# A minibinder against FtsE

The covered surface of the cell division ATP-binding protein FtsE ran from a polar edge, across leucines and aromatic rings, to a nonpolar patch bordered by charged side chains. A 63-residue minibinder laid its helix along this surface, with a strand alongside.

Target sequence: MIKIKNLTHYYNNDKAIDDISLNINSGEFISFIGESGSGKSTLLSILSTLLKPTSGDVYFNNLNYTDILNIDKFRKENIGFIFQFHYLINYLTVKENIKLANKRVKDEEIKNLLSTLGIENLIDKYPNEISGGQRQRVAIARALINNPKVIFADEPTGNLDSNNSLKVFKLFKKLSKKGTTIIVATHDKNLAKMANKIYELKDGKIDEKII

Starting binder sequence: SREFLIQALRFKLISKQLIERLKDRPEIDEIRLEAGEYTLIVRREDGGFKVIFSDDDNEVELN

Backbone model:
Amino acid sequence: MIKIKNLTHYYNNDKAIDDISLNINSGEFISFIGESGSGKSTLLSILSTLLKPTSGDVYFNNLNYTDILNIDKFRKENIGFIFQFHYLINYLTVKENIKLANKRVKDEEIKNLLSTLGIENLIDKYPNEISGGQRQRVAIARALINNPKVIFADEPTGNLDSNNSLKVFKLFKKLSKKGTTIIVATHDKNLAKMANKIYELKDGKIDEKII
Amino acid sequence: SREFLIQALRFKLISKQLIERLKDRPEIDEIRLEAGEYTLIVRREDGGFKVIFSDDDNEVELN
């Protein structure tokens, strides 16, 4: 699904990614682990098309990212992104927050998705009326509503307690078994073990494959 | 900083969804999102939308 060839990225003179080559197959659940500043967020930003690399190539199903004609449409159709912070709009309901990703989605589809996340009863609530763990599950619903082929998650449980963190990773495992490709950056080594493959990043390089 | 730039990329993605909302709601001039130390403002202006991303120390336009 995703091929990475000799990927390098600088922020000015700061080398953040240093010659990464890697293949990711469809339906894989991948974890990238490493310390703060190891390059995980930069790598996910490049692979999700948010950041153009200084050099190297990334391919999605043999399409080079440099050949994508409408990048916004490509992201909307193929990519879900889950952030560490939920970024919900406080004056919009749960339903309205999810509709930001797709205004044409039917209420029943939203209700069914929220039911799989254990928060169906929150559909008409506002973000300040629900817990931080519930807010993160709403943000996950927003990332999933367009049925993306690949999900990028950058520290998706960094603000959650251990029980809610486990629930999120179990959901990722389930989605991967159904054919969705899941790519997670986390420093929690125990949660990372739920992935099919684990890669450690250090100083912008893949330091170790732990599978 | 690297962290500020990474967050700006995340908020730029969110700003595209907010612009679509403003296009659907012509009576609304501005949407403000606050998350942690960061603020995103999407504001209707002549011929388009202005996107402002800030933290406690920095402010940038993302368009």
């Amino acid at each position: 699904m995703i091929k990475i060839k000799n990927l390098t990225h600088y922020y000015n003179n700061d080398k953040a990614i240093d010659d990464i080559s890697l293949n990711i197959n469809s339906g894989e659940f991948i974890s990238f682990i490493g310390e703060s500043g190891s390059g995980k967020s930069t790598l996910l930003s490049i692979l999700s098309t948010l950041l153009k690399p200084t050099s190297g190539d990334v391919y999605f199903n043999n399409l080079n990212y440099t050949d994508i004609l409408n990048i916004d449409k490509f992201r909307k159709e193929n990519i879900g992104f889950i952030f560490q912070f939920h970024y919900l709009i406080n004056y919009l309901t749960v339903k309205e927050n999810i509709k930001l990703a797709n205004k044409r989605v039917k209420d029943e589809e939203i209700k069914n998705l929220l039911s799989t996340l254990g928060i169906e009863n929150l559909i008409d609530k506002y973000p300040n009326e629900i817990s931080g763990g519930q807010r993160q599950r709403v943000a996950i619903a927003r990332a999933l509503i367009n049925n993306p082929k690949v999900i990028f998650a950058d520290e998706p449980t960094g603000n959650l307690d251990s029980n809610n963190s486990l629930k999120v990773f179990k959901l990722f495992k389930k989605l991967s078994k159904k054919g969705t490709t899941i790519i997670v950056a986390t420093h929690d080594k125990n949660l990372a073990k739920m992935a099919n493959k684990i890669y450690e990043l250090k100083d912008g390089k893949i330091d170790e494959k732990i599978i | 900083s690297r962290e500020f730039l990474i967050q700006a990329l995340r908020f730029k993605l969110i700003s595209k969804q907010l612009i679509e909302r403003l296009k659907d709601r012509p009576e609304i001039d501005e949407i403000r999102l606050e998350a942690g130390e960061y603020t995103l403002i999407v504001r209707r202006e002549d011929g388009g939308f202005k996107v402002i991303f800030s933290d406690d120390d920095n402010e940038v336009e993302l368009n």

All structures and outcomes here were computed, so every statement about binding is a prediction from a modeled interface.

At the start, the binder's R2 and L5 lay against target Y11, and the middle of its helix faced target L50, L51, F83 and Y87. Farther along, the helix reached target I89, L92 and L100. Each design carried swaps in the binder and was compared with the working design, the best up to that point.

## The length of the helix

For I6L/F11P/D24N, the predicted effect was strongly negative. Binder I6 had rested on target S41, F11 on target Y87, and D24 had formed a salt bridge with target K103. The variant could not be docked with confidence. Proline disrupts helices, making F11P a plausible cause, but the swaps were not separated.

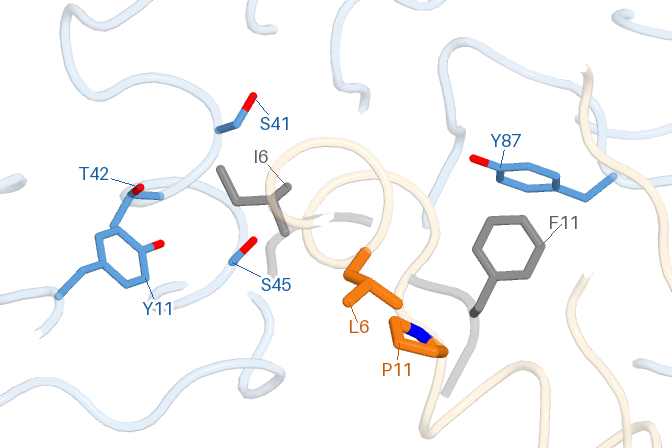
I6L/F11P is overlaid on the earlier pose near target Y11, S41 and Y87, with old side chains gray, new ones orange and target residues blue. These views use one predicted model apiece and draw its polar contacts as dashes; the text follows the consensus of the predictions, so the two can differ.

Q17Y/D46G was predicted to be harmless, though no improvement. Binder Q17 had touched target L100, and tyrosine also reached target A101 and R142. Meanwhile binder R21 stopped packing against target L92 and L100, perhaps offsetting the gain. Binder position 46, in a loop, made no lasting contact. Neither swap was kept.

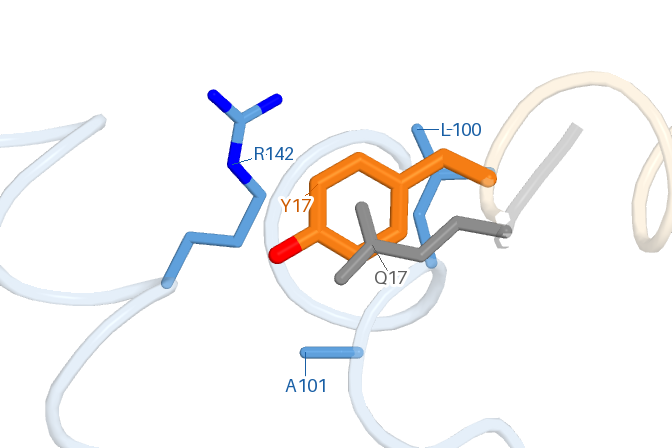
Q17Y is shown with target L100, A101 and R142.

L13Y/I14M/S54K was much more likely to bind, by the model. Binder L13 had reached only target L50, whereas tyrosine also lay against target R75 and F81, surfaces that suit a broad ring. Methionine at binder 14 kept the contact with target Y87, and position 54 stayed off the interface. Tyrosine's reach was the likeliest explanation, although the swaps came together. This became the working design.

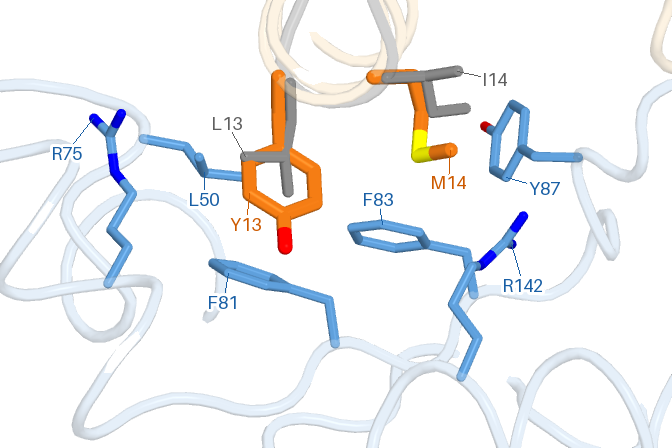
L13Y/I14M is shown among target L50, R75, F81, F83 and Y87.

## The Y87 face and the L100 patch

F11H/R21Y was predicted to be very harmful. Histidine still met target Y87, and tyrosine still met target L92 and L100. However, binder Q7 lost target F85, and binder R10 lost target Y87. The smaller, more polar histidine may have packed less well than phenylalanine, but this pair alone could not assign blame.

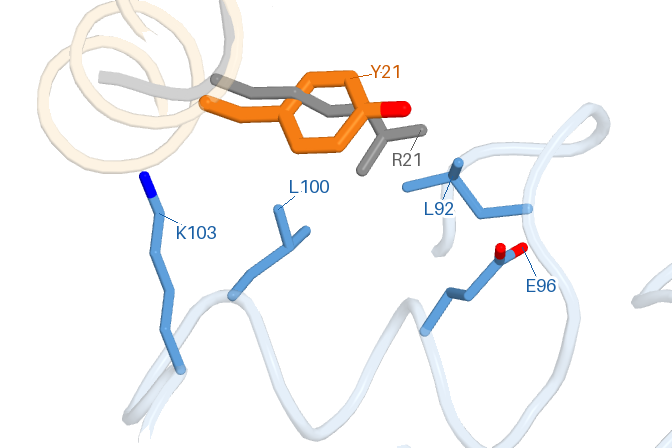
R21Y is shown beside target L92, E96, L100 and K103.

The predicted effect of Q7E/R21Y was neutral, and the working design stayed. Glutamate preserved binder Q7's hydrogen bond to target Y87 but gave up its packing on target F85. Binder Y21 touched target L100 without reaching L92. Since R21Y was tolerated here, suspicion for the previous loss shifted to F11H.

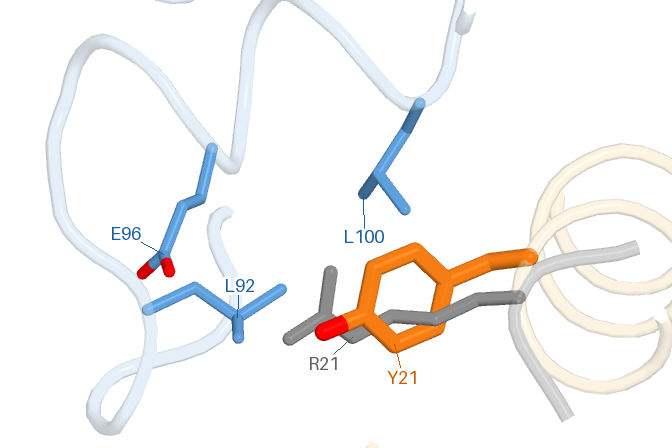
R21Y is shown with target L92, E96 and L100.

By the model, F11H/R21Y/E30V was far less likely to bind. Binder position 30 only grazed target Y91 as either residue. Histidine and tyrosine retained their predecessors' partners, but binder R10 again lost target Y87, and binder L18 lost target L100. The valine evidently did not compensate.

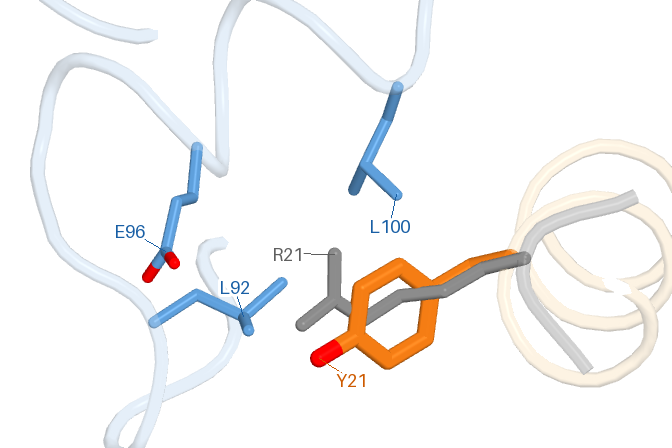
R21Y is drawn next to target L92, E96 and L100.

Q7E/I28V was predicted to be harmless but no better, and was set aside. Binder position 28 sat in a loop with no lasting target contact. Glutamate at binder 7 again lost target F85 while holding the hydrogen bond to target Y87, suggesting that this bond mattered more than the packing.

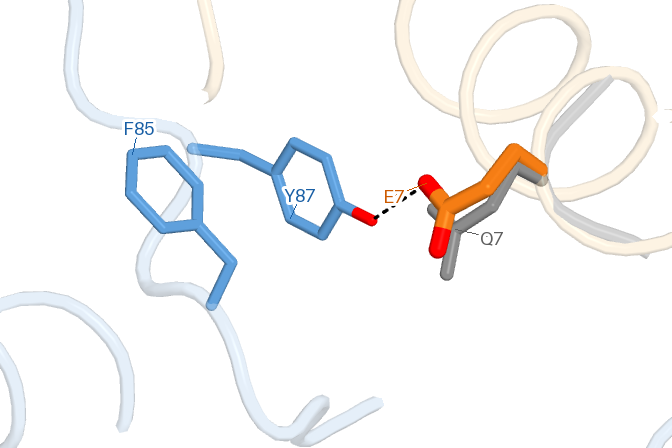
Q7E is shown with target F85 and Y87.

F11I/D24Y/R32W had a strongly negative predicted effect. The swaps replaced the ring against target Y87, the acid paired with target K103, and the strand residue whose backbone bonded to target Y91. No reliable pose emerged, so contacts could not explain the loss, though binder F11 had once more been replaced.

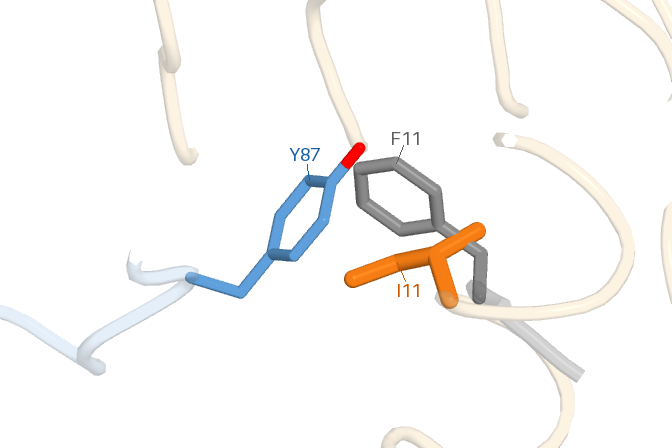
F11I is shown beside target Y87.

## The early helix and neighboring strand

R10I/G36S was predicted to be helpful. Binder R10 had packed against target F83 and Y87 and formed a salt bridge with target D154. Isoleucine gave up the bridge but kept both rings, and binder Y13 gained target F83. A compact nonpolar side chain may suit this aromatic site better than a charge. Binder position 36, in a loop, only brushed target F85 before and after. Both swaps entered the working design.

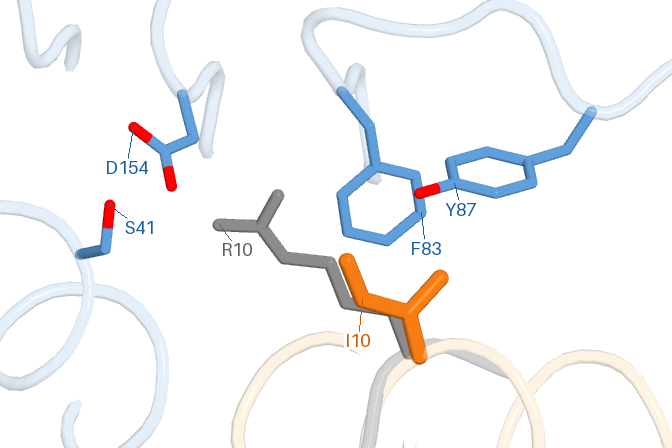
R10I is shown among target S41, F83, Y87 and D154.

With L9A/R32K, the binder was less likely to bind, by the model. Alanine at binder 9 still touched target L51 and even met L50, but offered less nonpolar surface to bury than leucine. Lysine at binder 32 lost the backbone hydrogen bond to target Y91. Either change could have contributed.

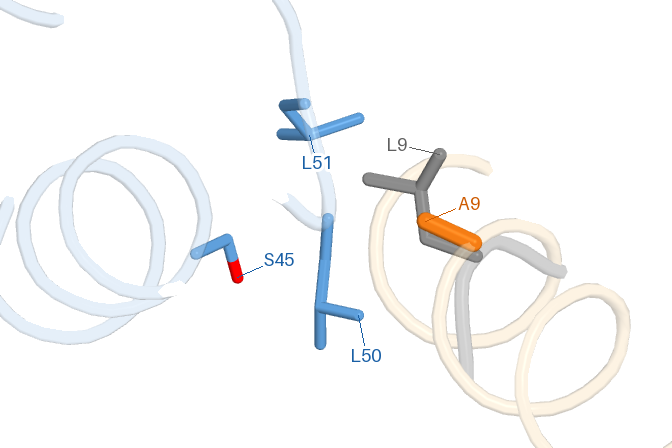
L9A is shown near target S45, L50 and L51.

The predicted effect of L5E/I10R was negative. Glutamate at binder 5 stayed against target Y11, putting a charge where leucine had covered the ring. Arginine at binder 10 regained the salt bridge to target D154, which was evidently not enough to make the pair favorable.

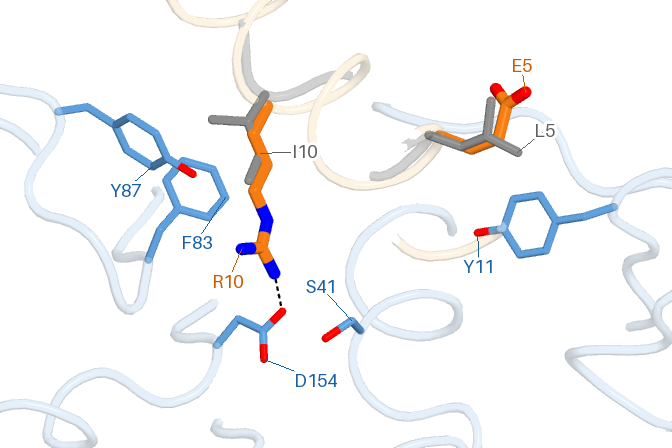
L5E/I10R is shown with target Y11, F83, Y87 and D154.

## The L100 patch and the Y91 edge

Q17L/R32K was more likely to bind, by the model, and became the working design. Leucine replaced a polar amide against target L100, plausibly a better nonpolar match, and binder M14 picked up target Y87. This time lysine at binder 32 kept the backbone bond to target Y91. Its tolerance here pointed toward L9A as the earlier liability.

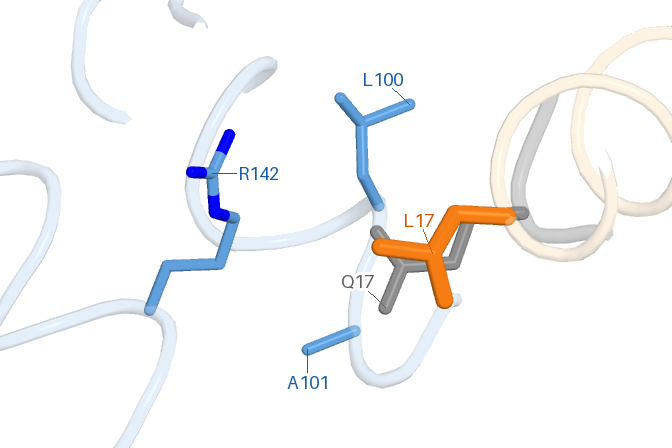
Q17L is shown beside target L100, A101 and R142.

I10R/E20P/K32D was predicted to be very harmful. Arginine at binder 10 again paired with target D154. Proline removed binder E20's faint contact with target K103 and probably strained the helix, while aspartate at binder 32 lost the backbone bond to target Y91. No swap could be singled out.

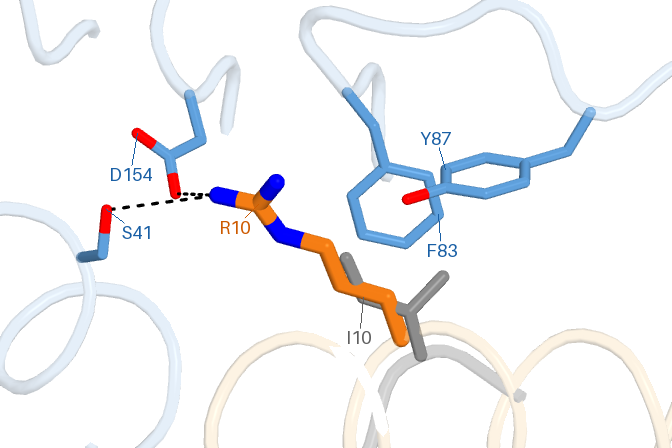
I10R is shown with target S41, F83, Y87 and D154.

## The aromatic center and its flanks

For I10R/F11H, the predicted effect was strongly negative. Arginine bonded to target S41 and D154 but abandoned isoleucine's packing on target F83 and Y87. Histidine stayed on target Y87 and added a hydrogen bond, while binder Q7 lost its own bond to that tyrosine. Added polar contacts appeared to be a poor exchange for nonpolar packing.

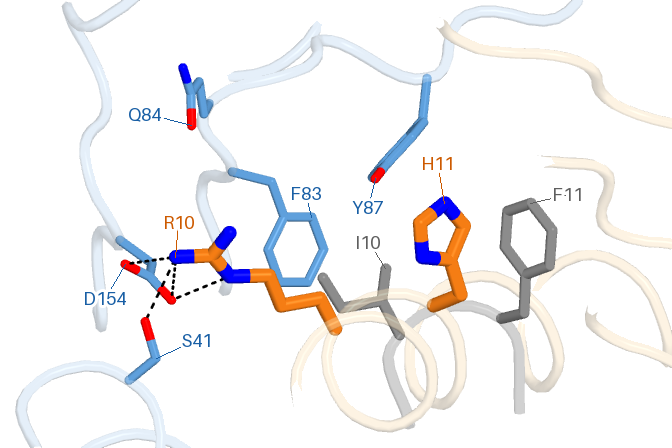
I10R/F11H is shown among target S41, F83, Q84, Y87 and D154.

Q7K/L17I was far less likely to bind, by the model. Lysine at binder 7 lost the hydrogen bond to target Y87; unlike glutamine or glutamate, its side chain cannot accept one. Isoleucine at binder 17 still touched target L100, but binder R21 lost a salt bridge with target E96. Isoleucine's branching near the backbone may also have fitted the helix less well.

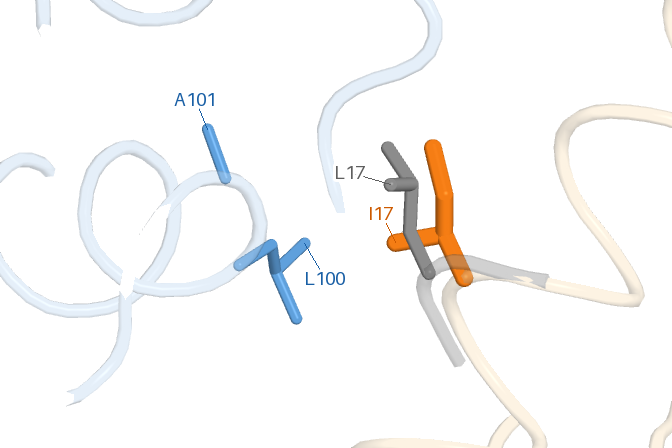
L17I is shown with target L100 and A101.

Y13L/K32R was predicted to be very harmful. Leucine at binder 13 kept target L50, F81 and F83 but no longer reached target R75. Arginine at binder 32 preserved the backbone bond to target Y91 and had served in earlier working designs, so losing the tyrosine was the likelier cause.

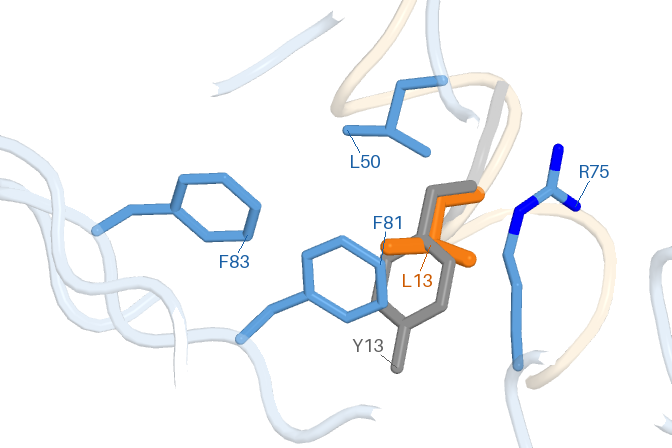
Y13L is shown among target L50, R75, F81 and F83.

## The interface as a whole

The best design overall carried R10I/L13Y/I14M/Q17L/R32K/G36S/S54K. By the model, it was far more likely to bind than the starting binder, and its interface was predicted with confidence.

Final binder sequence: SREFLIQALIFKYMSKLLIERLKDRPEIDEIKLEASEYTLIVRREDGGFKVIFKDDDNEVELN

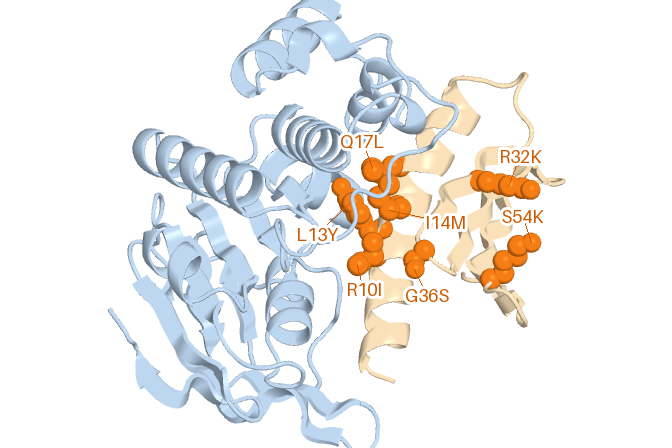
The final complex is shown with the target pale blue, the binder pale orange and side chains that differ from the start as orange spheres.

The predictions favored a largely nonpolar helix face centered on target F83 and Y87. On the binder, this meant isoleucine at 10, phenylalanine at 11, and tyrosine at 13 reaching across target L50, R75 and F81. Leucines at binder 5, 9 and 17 suited target Y11, L51 and L100, respectively. Binder position 7 appeared to need a hydrogen-bond acceptor for target Y87, while position 32 accommodated lysine or arginine, its backbone bonding to target Y91. Binder R2, K16 and R21 supplied salt bridges to target D14, D72 and E96, though their individual value was not established.

The predictions argued against replacing binder F11, shrinking binder 9 or 13, putting proline in the helix, placing a charge at binder 5 or lysine at 7, and trading packing at binder 10 for a salt bridge to target D154. Because swaps always came in groups, these preferences remained inferences, best supported for binder F11 and Y13.